# Substitutions in a minibinder against a Clostridium PepSY domain-containing protein

Target sequence: MNNKQTPIRNIGGATEEQGKIISVDQAKEIALKHANLTSDQVTFGKSELDFDDGIQKYYIEFYYNNREHSFEIDANTGKVLANEKD

Starting binder sequence: MSRLLRSLRRLLRRPERPPKVKGPAEDLPLSVRFRAKRALRKAMREYGDDGRITALIARGNTLNIRYETRNYRLAFHITKKSVRVRRRRKQ

Co-folded model of the target and the binder:
Amino acid sequence: MNNKQTPIRNIGGATEEQGKIISVDQAKEIALKHANLTSDQVTFGKSELDFDDGIQKYYIEFYYNNREHSFEIDANTGKVLANEKD
Amino acid sequence: MSRLLRSLRRLLRRPERPPKVKGPAEDLPLSVRFRAKRALRKAMREYGDDGRITALIARGNTLNIRYETRNYRLAFHITKKSVRVRRRRKQ
């Protein structure tokens, strides 16, 4: 039995990739846009891809103005599911 | 105080007594940290936002939190895969 599947396009705000998820760089850009910042304004910390709630999610951390910003992003759609500032 | 503990205490109305803290919370995966905040918010809605964190124990990639309100004691066990919550009504 052949179990090949055609990759499904990601229809979120990010560009498509084979295998249905956005890249970590796309997730970082989504986080920056959500915070109204550019990459040269921040220092990135942890970037993690993990499985939670039945979906793949990116967790992006960066620092700006002595605050930690962290984001939970749907890896398929690019939707920001949660964000926190410390 | 770790960033995680500070972040969790910021959610609470009355964070007056310091909790028991063990382990390197800063080394926890971000997914575990987000799960912890989500779990605590849910518990605050369901059991009362007048509680306090009484323990925060990080070990490896897991986190145990104890949260106590007027009427309930809650124990959260949080991993990269799940959250388990045990609840006991206070006598």

All structures and binding effects described here were inferred by computation, not observed experimentally.

## R10W + R38V + R41E

This variant ranked far worse than the starting design, which remained the reference, and could not be placed reliably on the target. The binder's arginines had formed salt bridges with target carboxylates: Arg10 with Asp86, Arg38 with Asp52 and Glu72, and Arg41 with Glu84. Replacing them with neutral or acidic residues probably undermined charge complementarity.

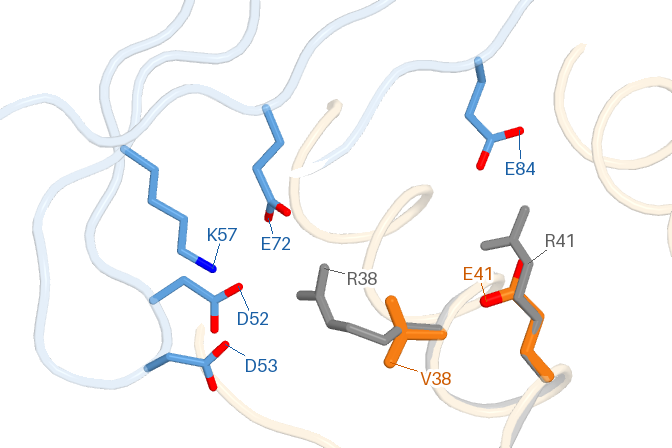
R38V and R41E overlaid on the earlier pose near target Asp52, Glu72 and Glu84, with old side chains gray, new ones orange and target residues blue. Only one of the repeated predictions is pictured each time, with dashes for its possible hydrogen bonds; the text follows the consensus of the predictions, so the two can differ.

## R3K + E16Q + K37L

Predicted affinity was higher, and this variant became the reference. In the binder's first helix, Lys3 preserved the salt bridge to target Glu68. In its second, Leu37 lay against target Glu84 as lysine had, while position 16, in a loop, made no stable target contact. Binder Arg6 gained a salt bridge to target Asp86, and binder Arg10 a hydrogen bond to the target's Lys85 backbone. No single substitution could be credited.

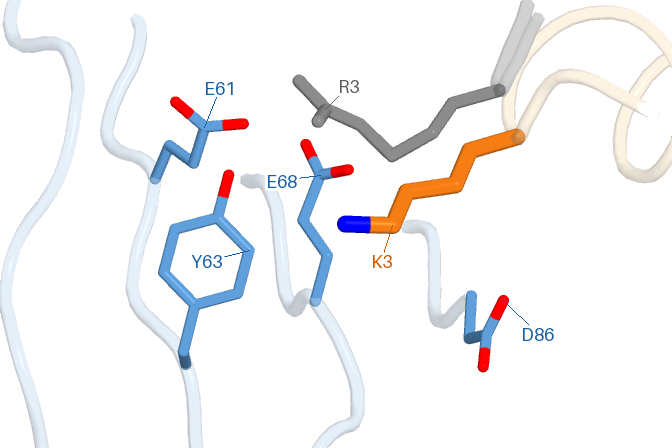
R3K with target Glu61, Tyr63, Glu68 and Asp86.

## S7A + R38K + K42A

The variant was predicted to bind more tightly, and all three substitutions were carried forward. Binder Lys38 kept the salt bridge to target Asp52 and exchanged Glu72 for Asp53, still near the like-charged target Lys57. Binder position 7 only grazed the target, and position 42 had no persistent contact. Alanine's helix propensity may have contributed, but the contacts offered no clear explanation.

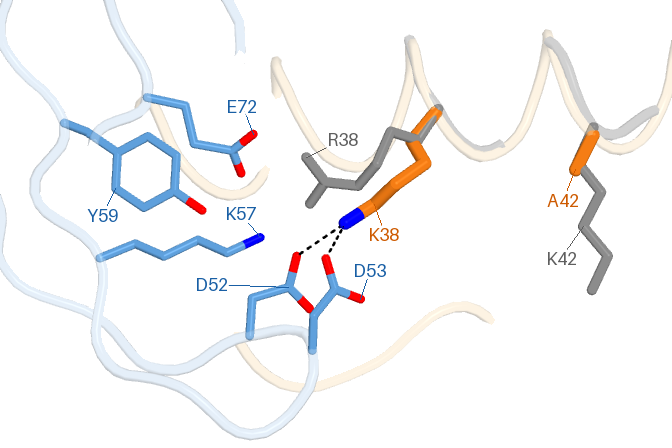
R38K and K42A with target Asp52, Asp53, Lys57 and Glu72.

## R6A + L30A

This pair was predicted to be very harmful, and the model found no dependable binding mode. Binder Leu30, in the second helix, had rested against Lys46, Glu48, Tyr59 and Glu61 on the target's strands. Alanine would cover little of that surface, and at binder position 6 it could not form the salt bridge to target Asp86.

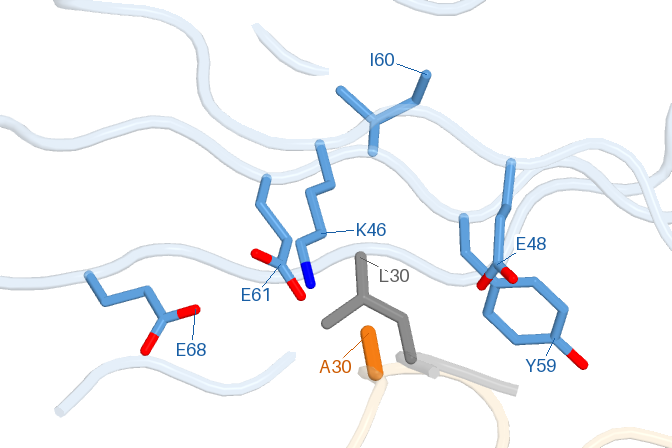
L30A with target Lys46, Glu48, Tyr59 and Glu61.

## K3W + S31F

Predicted affinity was much lower. Binder Trp3 only brushed target Glu68 and Asp86, without lysine's salt bridge to Glu68. Binder Phe31 still met target Asp50 and Tyr59 and kept a backbone hydrogen bond to Glu48, but lost serine's hydrogen bond to Asp50. The aromatic rings apparently offered little in return for the polar contacts.

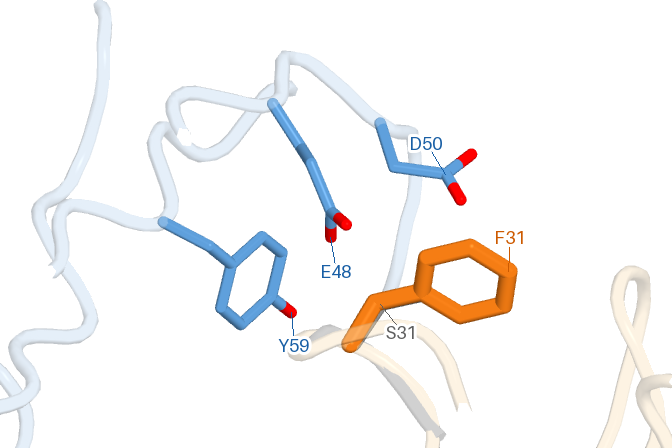
S31F with target Glu48, Asp50 and Tyr59.

## K3E + L28I + R35K

The variant ranked far worse, and its placement was uncertain. Binder Glu3 introduced a negative charge where lysine had paired with target Glu68, making repulsion plausible. Binder Arg35 had engaged target Asp52 and the Phe51 backbone, which the shorter lysine might not span. Binder Leu28 had hydrogen-bonded to target Lys46 through the backbone, an interaction isoleucine could in principle retain.

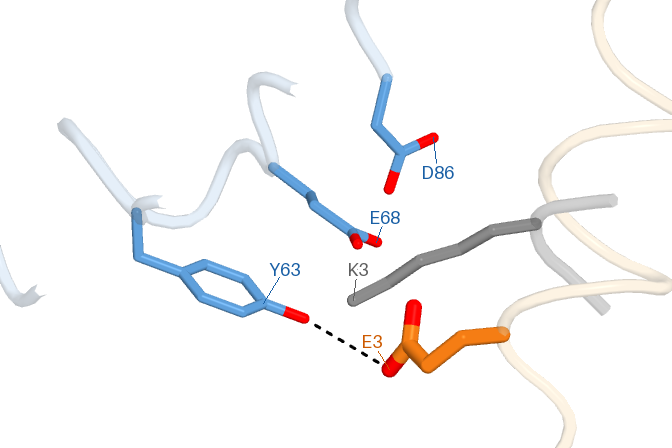
K3E with target Tyr63, Glu68 and Asp86.

## E26K + L28F + L37V

This combination was predicted to bind much more weakly. Binder loop positions 26 and 28 both lost their backbone hydrogen bonds to target Lys46, and the shorter Val37 scarcely reached target Glu84. Binder Leu30 also lost its packing against target Glu48. New hydrogen bonds from binder Lys3 and Ser31 to target Tyr63 and Glu48, respectively, evidently did not compensate.

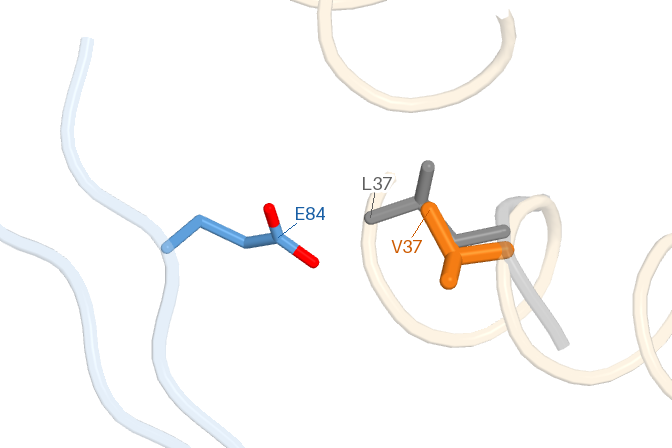
L37V with target Glu84.

## L30K + A55S

Predicted affinity was far lower, and no credible complex emerged. Binder Ala55, in a strand, had no lasting target contact, so suspicion fell mainly on L30K. It put a charge in place of the leucine covering target Tyr59, close to target Lys46. An effect of Ser55 on the binder's fold could not be excluded.

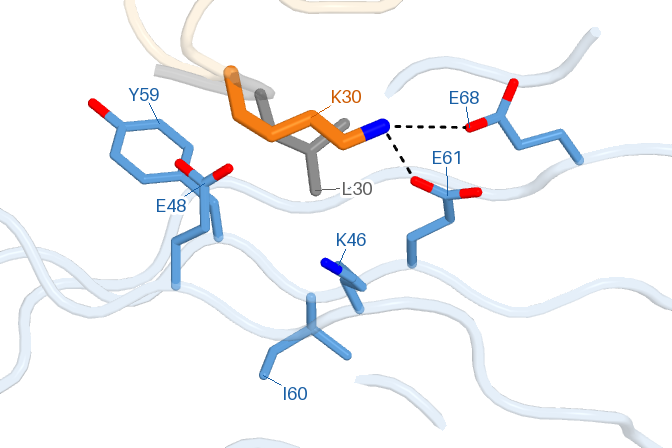
L30K with target Lys46, Glu48, Tyr59 and Glu61.

## K3N + P29K + S31H

These substitutions were predicted to be very harmful, leaving the binder's position unresolved. Binder Asn3 lacked the charge to pair with target Glu68, and His31 added bulk where serine had fitted against target Asp50 and Tyr59. Binder Pro29 had made only glancing contact with target Lys46 and Glu48, but may have stiffened the loop leading into the second helix.

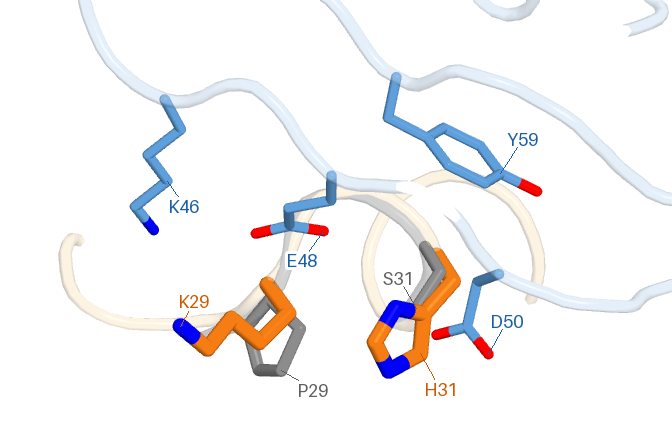
S31H and P29K overlaid on the earlier pose, with target Lys46, Glu48, Asp50 and Tyr59.

## R10M + L28A + L30K

The variant ranked far worse and could not be docked with confidence. Binder Leu30 was again replaced by a charged residue, and the neighbouring loop lost the Leu28 side chain. Methionine could not reproduce binder Arg10's salt bridge to target Glu84 or its hydrogen bond to the Lys85 backbone. Losses on both helices may have combined.

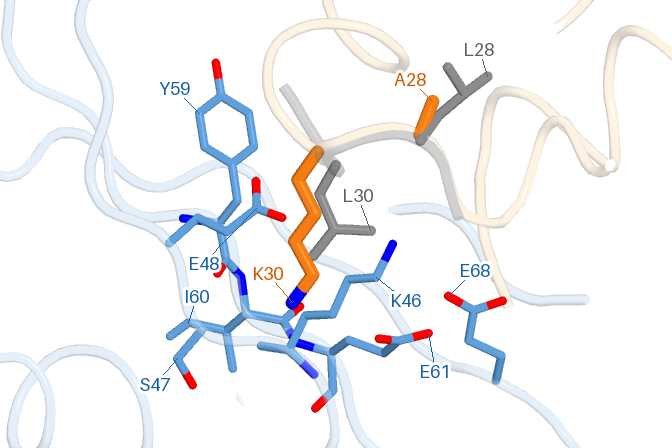
L30K and L28A overlaid on the earlier pose, with target Lys46, Glu48, Tyr59 and Glu61.

## E26D + S31V

This pair was predicted to be helpful and defined the new reference. Binder Asp26 kept the backbone hydrogen bond to target Lys46 without glutamate's close approach to target Glu68, presumably easing repulsion. Binder Val31 gave up hydrogen bonds to target Glu48 and Asp50 but nestled against Asp50, Asp52 and Tyr59. Binder Lys3 and Arg33 gained salt bridges to target Glu61, and Lys3 also hydrogen-bonded to target Tyr63.

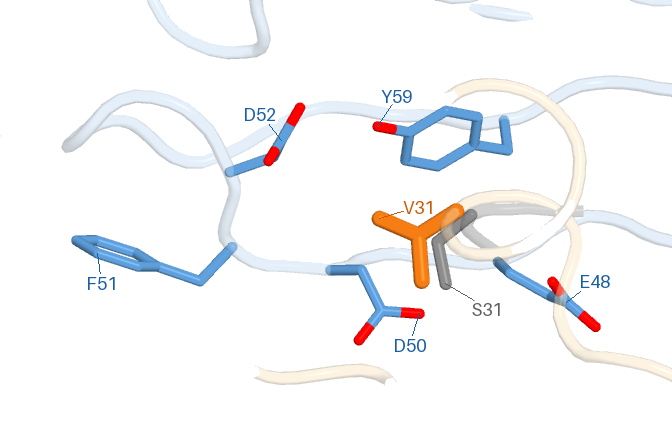
S31V with target Glu48, Asp50, Asp52 and Tyr59.

## R10I + R33M

Predicted affinity was much lower, with no well-defined binding mode. Binder Arg10 had bridged target Glu84 and Asp86, while binder Arg33 had bridged target Glu61 and Glu68. Hydrophobic replacements would leave these carboxylates with fewer charged partners, a likely cause of the decline.

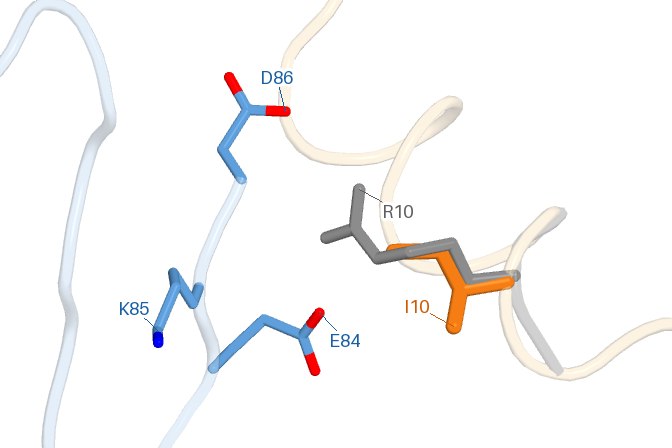
R10I overlaid on the earlier pose, with target Glu84, Lys85 and Asp86.

## K3V + A7T + V31F

The variant was predicted to bind far more weakly. Binder Val3 retained contact with target Asp86 but lost lysine's bonds to Glu61, Tyr63 and Glu68. Binder Phe31 regained the backbone hydrogen bond to target Glu48 but no longer touched Asp52. Although binder Thr7 sat more closely against target Glu84, the salt bridges from binder Arg10 to Glu84 and binder Lys80 to target Asp50 disappeared.

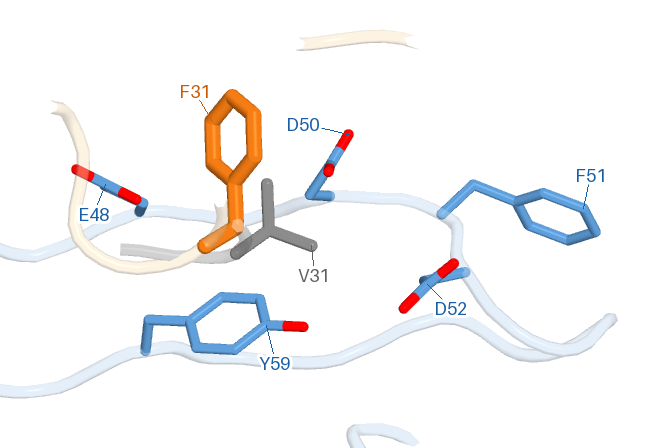
V31F with target Glu48, Asp50, Asp52 and Tyr59.

## R6Y + V31T + F34P

This set ranked far worse, and the modelled complex was unreliable. Binder Phe34 had covered target Tyr59, Ser70, Phe71, Glu72, Ala82 and Asn83. Proline would remove that ring and probably distort the second helix. Binder Tyr6 also lacked the charge to pair with target Asp86, so the milder change to Thr31 could not be judged separately.

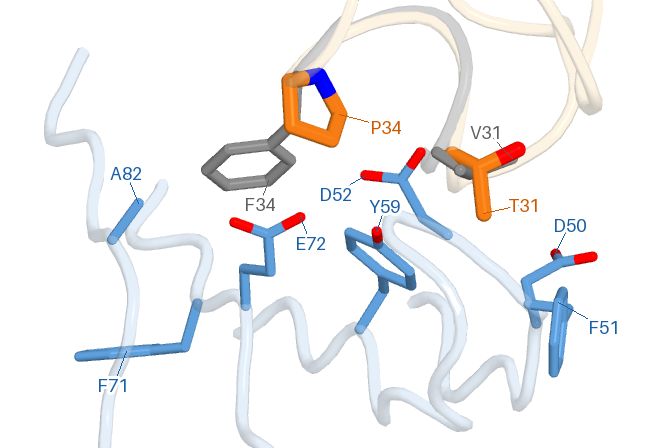
F34P and V31T overlaid on the earlier pose, with target Asp50, Tyr59, Phe71 and Ala82.

## K3R + R10N + V31I

Predicted affinity was lower, though the decline was moderate. Binder Arg3 maintained lysine's bonds to target Glu61, Tyr63 and Glu68, and binder Ile31 touched the same residues as valine. The short, neutral Asn10, however, lost contact with target Glu84, Lys85 and Asp86, making R10N the likeliest cause.

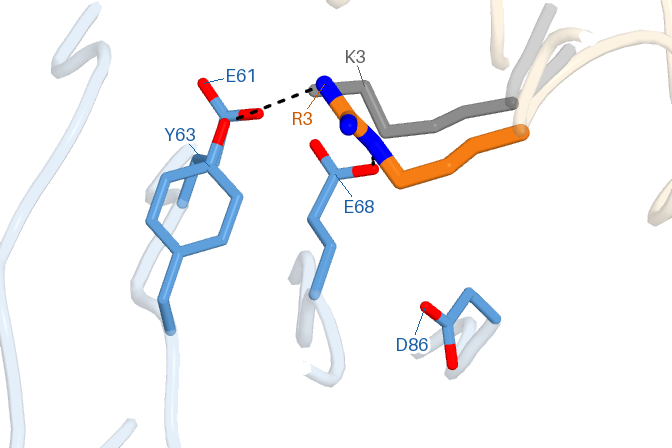
K3R with target Glu61, Tyr63, Glu68 and Asp86.

## R33K + R35Y + K80N

Together these were predicted to be very harmful, and no trustworthy placement was found. Binder Tyr35 and Asn80 could not sustain the salt bridges to target Asp52 and Asp50, respectively. Binder Lys33 retained a positive charge, but may have been less able than arginine to engage both target Glu61 and Glu68.

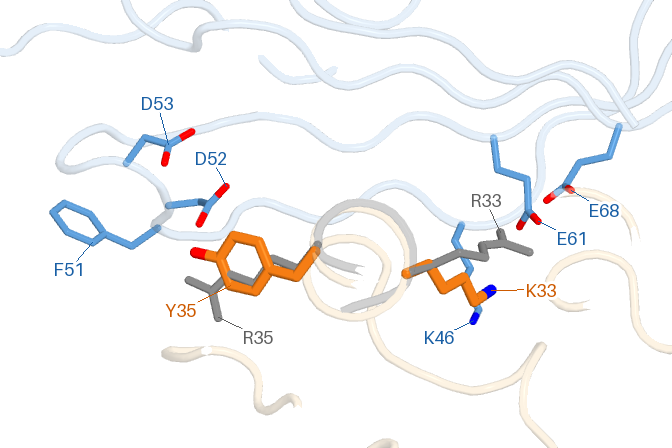
R33K and R35Y overlaid on the earlier pose, with target Phe51, Asp52, Glu61 and Glu68.

## D27G + P29S + F34Q

The variant ranked far worse and had no convincing bound orientation. At binder position 34, glutamine suited a helix but offered no aromatic surface to target Tyr59 and its neighbours. Binder Asp27 and Pro29 had touched the target only lightly, although glycine and serine may have loosened the loop that held target Lys46.

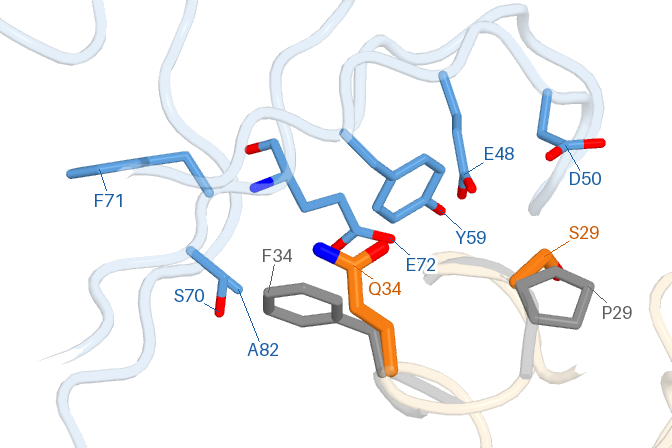
F34Q and P29S overlaid on the earlier pose, with target Glu48, Tyr59, Phe71 and Ala82.

## K3R + A7R + V31S

Binding was predicted to be much weaker. Binder Arg7 formed a salt bridge and a hydrogen bond with target Glu68, but binder Arg3 lacked lysine's bonds to target Glu61 and Tyr63, and binder Arg10 lost its bridge to target Glu84. Binder Ser31 recovered hydrogen bonds to target Glu48 and Asp50 while giving up valine's packing against Asp50 and Asp52. The added arginine may have displaced existing pairings.

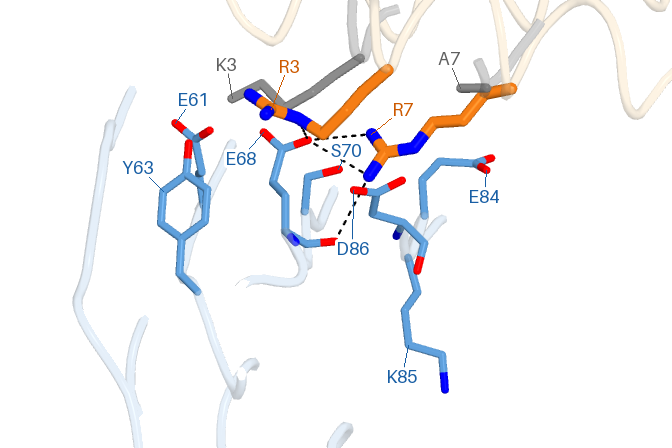
K3R and A7R with target Glu61, Tyr63, Glu68 and Glu84.

## R6M + F34Y

Predicted affinity was far lower, and the binding geometry could not be established. Binder Met6 could not form the salt bridge to target Asp86. Binder Tyr34 retained the ring but added a hydroxyl that the site around target Tyr59, Phe71 and Ala82 might not accommodate. Either substitution could have been responsible.

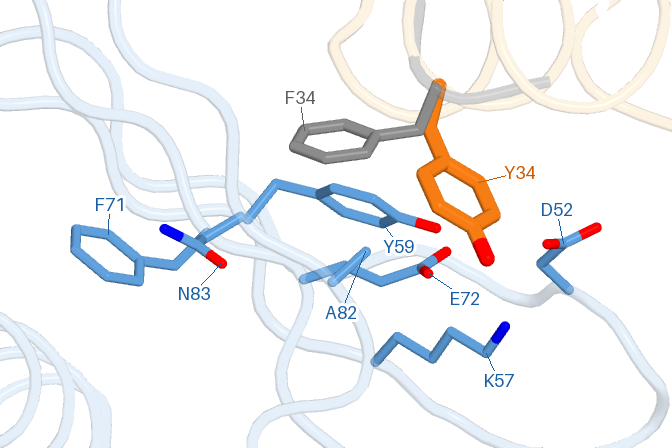
F34Y overlaid on the earlier pose, with target Tyr59, Phe71, Glu72 and Ala82.

## Final design and the target's preferences

The best design carried R3K + S7A + E16Q + E26D + S31V + K37L + R38K + K42A. It ranked far better than the starting design, and its interface was predicted with confidence.

Final binder sequence: MSKLLRALRRLLRRPQRPPKVKGPADDLPLVVRFRALKALRAAMREYGDDGRITALIARGNTLNIRYETRNYRLAFHITKKSVRVRRRRKQ

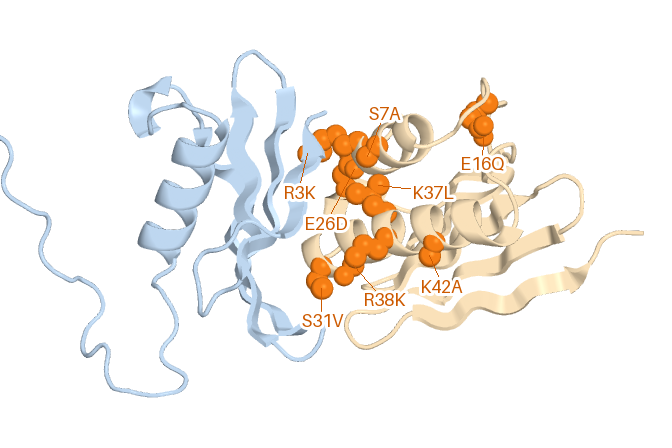
The final complex, with the target pale blue, the binder pale orange and side chains differing from the start as orange spheres.

The predictions favored a compact nonpolar core on the binder's second helix, with Leu30, Val31 and Phe34 gathered around target Tyr59 and Leu37 against target Glu84. Beside this core, binder Asp26 and Leu28 held target Lys46 through backbone hydrogen bonds.

Around the core, the predictions favored long, positively charged side chains matched to the target's carboxylates. Binder Lys3 and Arg33 paired with target Glu61 and Glu68. Binder Arg6 and Arg10 paired with target Asp86, with Arg10 also reaching Glu84. Binder Arg35, Lys38 and Lys80 served the target's acidic patch of Asp50, Asp52 and Asp53.

The predictions argued against replacing these basic residues with neutral or acidic ones, changing Leu30 or Phe34, placing an aromatic ring at position 31, or disturbing the preceding loop. An extra arginine at position 7 also came with a poorer ranking. Because every variant combined substitutions, these preferences remained inferences about individual positions.